# An antibody interface on a Streptomyces fibronectin type-III domain

The surface covered by this antibody Fv spans several strands and adjoining loops of a fibronectin type-III domain-containing protein from Streptomyces. It offers exposed hydrophobic side chains, accessible backbone groups and a polar edge. The structures described here are predictions, and every change in binding is a model's estimate rather than a measurement.

Target sequence: MGSGVRTLRIAAVSAGLALTLGATAAPATAHTQRSTATTPARTAAAPAPTGLAYTYDAAGQTVTVTWNPQDPADTLTRNYRPGLCGPTPQDPCFIAPHVILGTSYSFKKAPGTAPAYIKIYAETATHTLTGSQTLTVTV

Starting antibody: VH: QVQLQQWGAGLLKPSETLSLTCAVYGGSVSRQFWSWIRQPPGKGLEWIGEIYDDVSTAYNPSLKSRVTMSVDTSKNQFSLKVSSVTAADTAVYFCARRSYDTFAMDVWGKGTTVTVSS VL: QSVLTQPPSASGTPGQRVSISCSGSSSNIGAYPVWWYQQLPGTAPKLLIFDNNKRPSGVPDRFSGSKSGTSASLAISGLRSEDEADYYCAAFDLDRIAIVFGTGTKVTVL

Antibody residues carry the prefix HC (heavy chain) or LC (light chain) and are numbered sequentially, not by an antibody scheme. Unprefixed residues belong to the target. Initially, both chains surround F94, while the light chain covers L84 and the heavy chain reaches H127. Each design modifies the best so far, the incumbent, and is compared with it.

## The H127 edge and the L84 patch

Design 1 introduces HC R31N/Y100R. HC R31 hydrogen-bonds to the T126 backbone and touches H127 and T128, while HC Y100 lies against R81 and H127. Predicted affinity is much higher, and this design becomes the incumbent. In a shifted pose, HC N31 keeps the backbone bond and HC R100 gains a hydrogen bond to H127. That bond may help, but neither substitution can be credited alone.

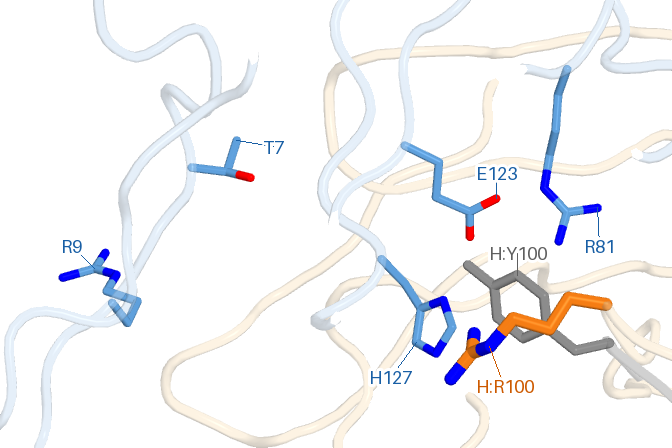
HC Y100R near R81, E123 and H127, with the old side chain gray, the new one orange and target residues blue. Dashes in these pictures mark polar contacts in a single prediction; a bond that most other predictions lack is treated as absent in the text.

Design 2 combines HC D54S/R100F with LC I97M. HC D54 has no steady contact, HC R100 bonds to H127, and LC I97 touches L84, C85, G86 and F94. Computed binding goes down sharply, so the incumbent stays. HC F100 meets R81, E123 and H127 but lacks the hydrogen bond, and LC M97 retains only L84. Either loss could contribute.

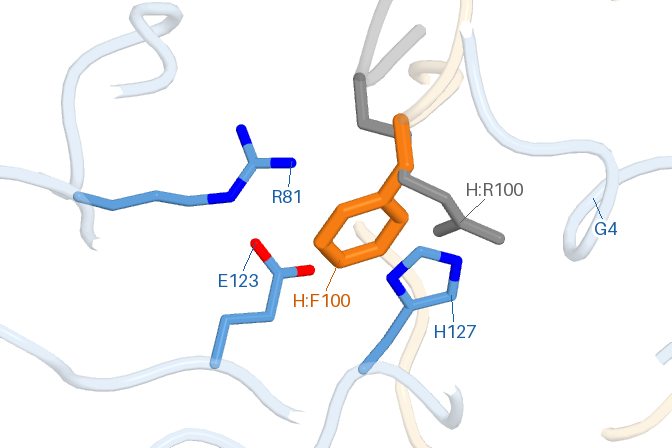
HC R100F beside R81, E123 and H127.

In design 3, HC A58L/F103Y accompanies LC L94E. HC A58 touches F94, HC F103 spans P97 to V99, and LC L94 contacts L84 and F107. Predicted affinity is about the same, and nothing is carried forward. HC L58 adds P92 and C93, and HC Y103 bonds to the P97 backbone, but LC E94 only grazes L84, and HC W47 and HC E50 leave F94. Gains and losses may cancel.

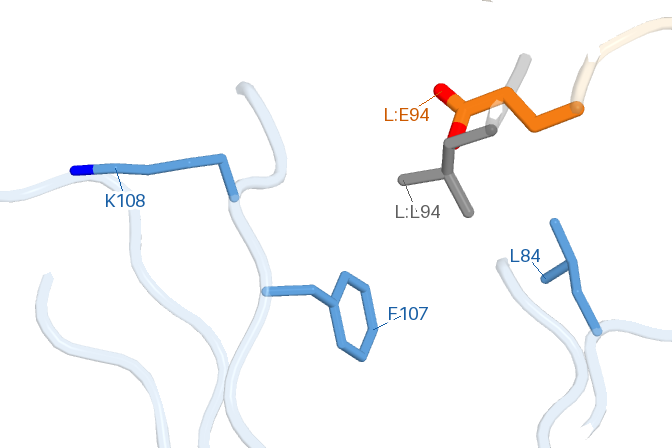
LC L94E beside L84, F107 and K108.

Design 4 makes HC S99N and LC Y32W/A98G. Of the replaced residues, only LC Y32 steadily touches the target, at H98. The modelled interaction gets stronger, and all three substitutions enter the incumbent. LC W32 reaches L84, A96, P97 and H98, whereas LC G98 merely brushes F94 and HC N99 has no steady partner. The larger ring is a plausible contributor, though it is not tested alone.

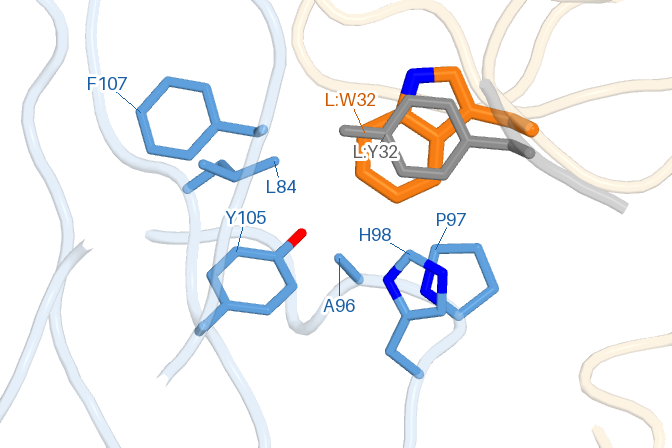
LC Y32W among L84, A96, P97 and H98.

## The F94 strand and its flanks

Design 5 carries HC E50M/S56L. HC E50 skims F94, while HC S56 bonds to the C93 backbone and rests against I95. The variant is expected to be a much weaker binder and is set aside. HC M50 contacts F94, and HC L56 contacts I95 and Y121, but the C93 bond disappears. Added hydrophobic contact may be a poor exchange for that polar anchor.

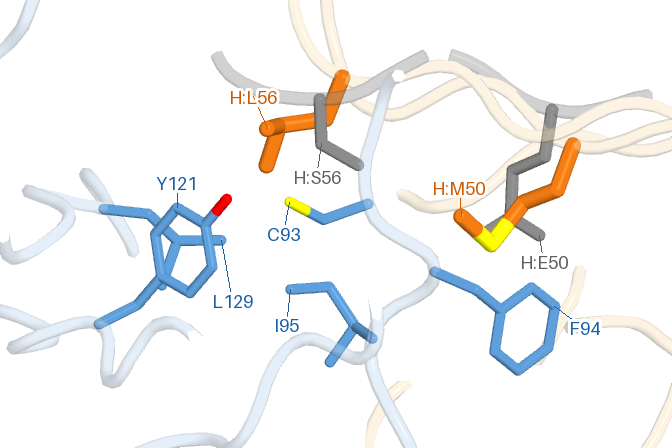
HC E50M/S56L around C93, F94, I95 and Y121.

Design 6 joins HC N31G/R100F to LC I97M. HC N31 bonds to the T126 backbone, HC R100 bonds to R81 and H127, and LC I97 touches L84 and G86. Predicted affinity is far lower, leaving the incumbent in place. HC G31 loses the T126 bond, HC F100 loses the H127 bond, and LC M97 trades G86 for C85. The two substitutions shared with design 2 fall under suspicion, but their effects remain entangled.

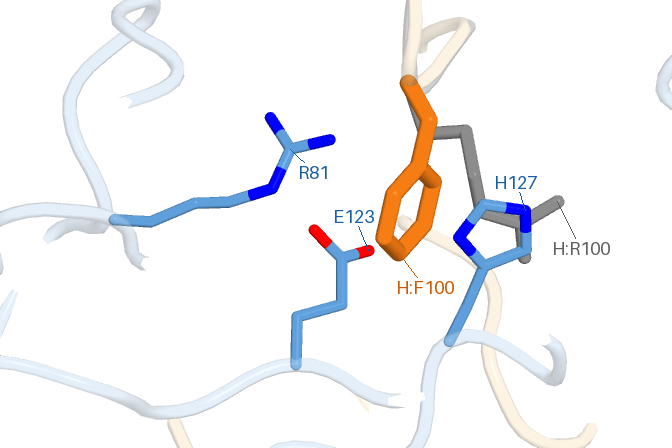
HC R100F near R81, E123 and H127, with the old binder laid onto the new pose.

Design 7 tests HC R98K with LC F50N/F92S. HC R98 lies against F94 and bonds to the I95 backbone; LC F92 touches L84, F94 and P97; LC F50 has no steady contact. The combination is predicted to diminish binding greatly and is dropped. HC K98 scarcely reaches its partners, LC S92 keeps only F94, and LC N50 stays unengaged. Arginine's reach and the aromatic ring's breadth may both matter here.

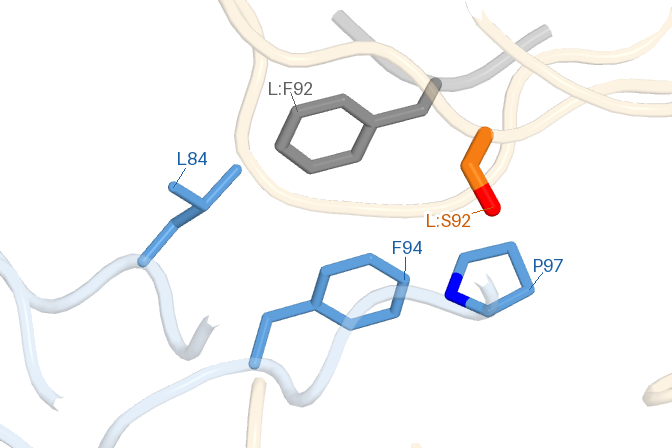
LC F92S beside L84, F94 and P97.

Design 8 brings HC S56N/T102N and LC K54Q. HC S56 engages C93 and I95, while the other two lack steady partners. Computed binding goes up, making this the incumbent. HC N56 preserves both contacts and adds a hydrogen bond to Y121, HC N102 grazes P97, and LC Q54 remains unengaged. An amide bridging two polar groups may help, although the pose also shifts, bringing HC F103 onto F94 and A96.

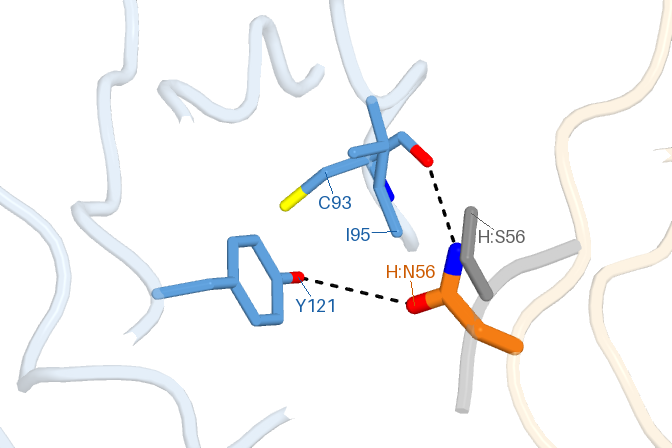
HC S56N near C93, I95 and Y121, with the old binder laid onto the new pose.

Design 9 pairs HC E50H with LC F92L/L94Y. HC E50 touches F94, LC F92 touches L84 and F94, and LC L94 touches L84 and F107. The modelled interaction gets much weaker, and the incumbent stands. HC H50 keeps F94, LC L92 exchanges L84 for A96 and P97, and LC Y94 adds K109 and a bond to the K108 backbone. However, HC N56 loses both hydrogen bonds as the pose moves, suggesting that local gains carry a cost elsewhere.

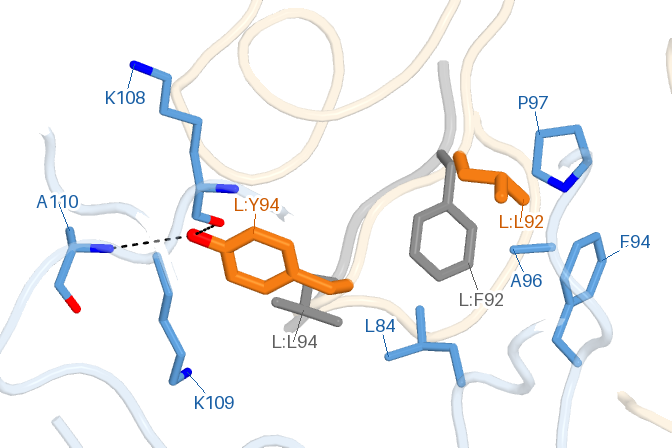
LC F92L/L94Y among L84, F94, P97, K108 and K109.

## CDR-H3 and the surrounding loops

Design 10 makes HC R100Y and LC W32F/D95S. HC R100 now forms a salt bridge with E123 and contacts R81 and H127, LC W32 rests on L84 and F107, and LC D95 brushes T113. Computed binding drops steeply, and the substitutions are discarded. HC Y100 retains only H127, LC F32 moves to P97 and H98, and LC S95 has no steady contact. Loosening both flanks together may explain the decline.

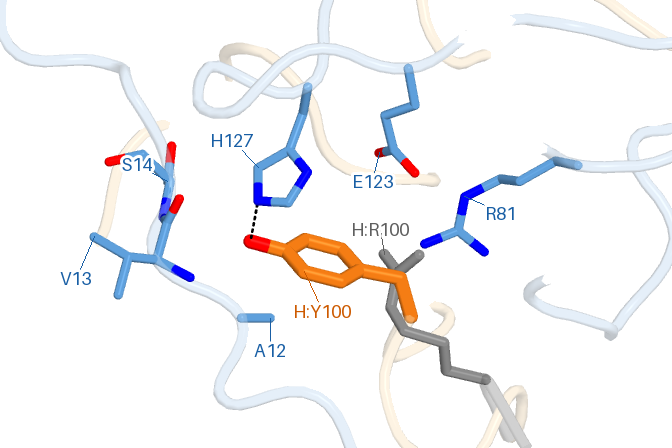
HC R100Y beside R81, E123 and H127.

Design 11 introduces HC N31D/A58P/R100K, replacing residues that respectively contact T126 and H127; F94; and R81, E123 and H127. It is expected to be a far weaker binder and is not retained. HC P58 adds C93, but HC D31 disengages, and HC K100 contacts only H127, bonding to its backbone. Positive charge alone appears insufficient to preserve the E123 salt bridge.

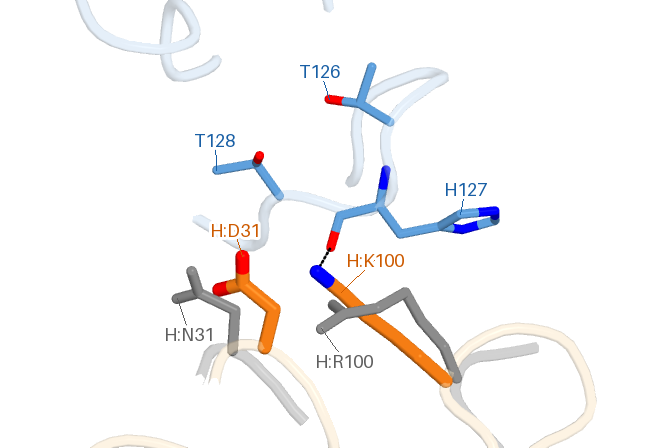
HC N31D/R100K near T126, H127 and T128, with the old binder laid onto the new pose.

In design 12, HC R100Y/N102G comes with LC I99P. HC R100 engages R81, E123 and H127, HC N102 skims P97, and LC I99 touches F94. Predicted affinity is essentially unchanged, so the incumbent remains. HC G102 and LC P99 keep those contacts, while HC Y100 retains R81 and hydrogen-bonds to E123 and H127. Unlike in design 10, tyrosine seems able to take over arginine's polar role.

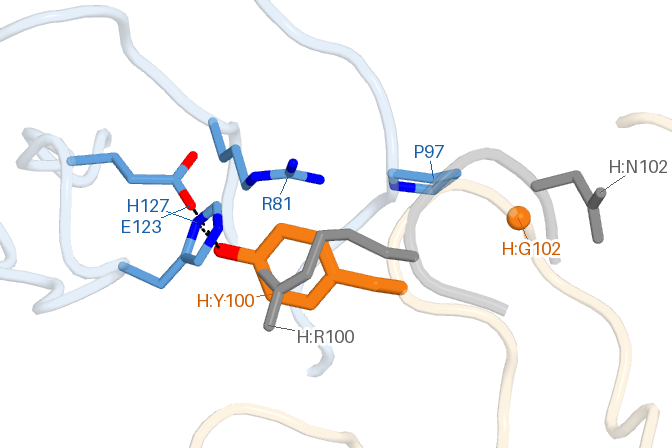
HC R100Y/N102G around R81, P97, E123 and H127.

Design 13 carries HC E50F/R98I/F103V. All three original residues touch F94; HC R98 also bonds to the I95 backbone, and HC F103 covers A96 to H98. Predicted affinity is much lower, and the design is set aside. The model cannot place this variant reliably, so contacts cannot explain the result.

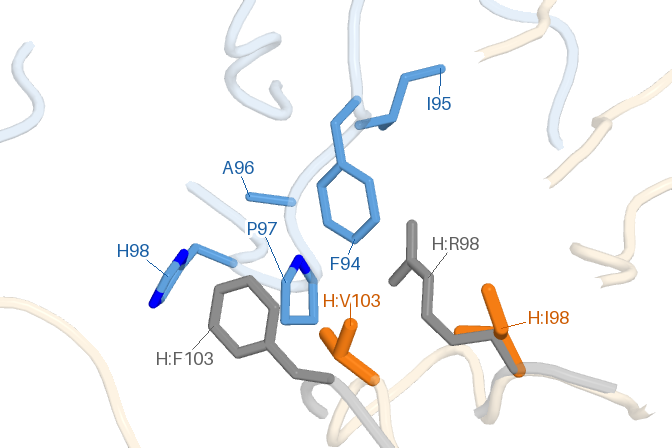
HC R98I/F103V near F94 through H98, with the variant laid onto the earlier design's pose.

Design 14 combines HC N56S/N102G with LC W32Y. HC N56 bonds to C93 and Y121, HC N102 grazes P97, and LC W32 touches L84 and F107. Computed binding holds roughly level, and the incumbent is kept. HC S56 retains the C93 bond but not the Y121 bond, HC G102 still skims P97, and LC Y32 only brushes L84. Renewed contacts of HC V55 with Y121 and LC I97 with L84 may compensate, so neither HC N56 nor LC W32 appears indispensable.

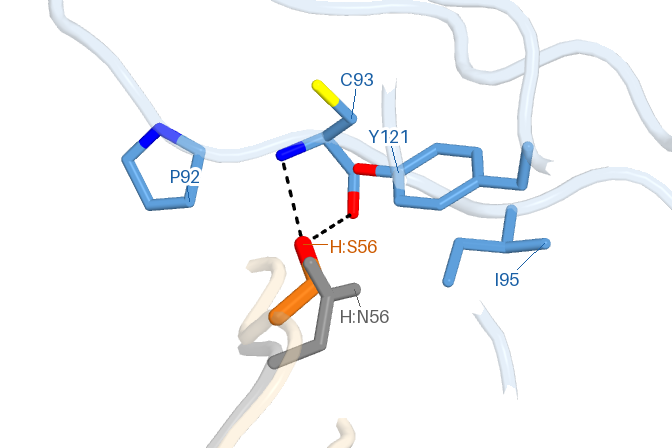
HC N56S beside C93, I95 and Y121.

## The interface as a whole

Design 8 is the best overall, with far higher predicted affinity than the start and a confidently modelled interface. It carries HC R31N/S56N/S99N/Y100R/T102N and LC Y32W/K54Q/A98G.

Its sequence: VH: QVQLQQWGAGLLKPSETLSLTCAVYGGSVSNQFWSWIRQPPGKGLEWIGEIYDDVNTAYNPSLKSRVTMSVDTSKNQFSLKVSSVTAADTAVYFCARRNRDNFAMDVWGKGTTVTVSS VL: QSVLTQPPSASGTPGQRVSISCSGSSSNIGAWPVWWYQQLPGTAPKLLIFDNNQRPSGVPDRFSGSKSGTSASLAISGLRSEDEADYYCAAFDLDRIGIVFGTGTKVTVL

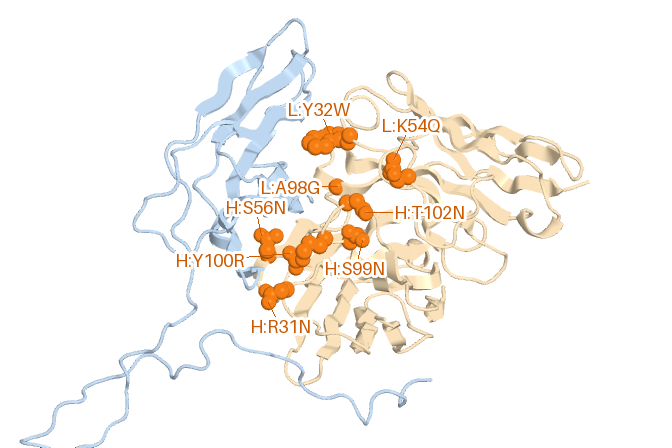
The whole final complex, with the target pale blue, the binder pale orange and side chains that differ from the start as orange spheres.

Because substitutions always come in groups, preferences at single positions are inferences. The predictions favor enclosing F94 with the aromatic side chains of HC W47, HC F103 and LC F92, alongside HC R98, which also holds the I95 backbone. Over L84 and F107, they favor LC L94 and a large aromatic at LC 32, although tyrosine can stand in for tryptophan there and glutamate at LC 94 is tolerated in one combination.

Around this core, the predictions favor well-placed hydrogen bonds: asparagine at HC 31 for T126, asparagine or serine at HC 56 for C93, and arginine or, in a suitable context, tyrosine at HC 100 for E123 and H127. They disfavor combinations that remove these bonds, shorten HC R98, shrink LC F92 or replace HC E50, even when new contacts form elsewhere.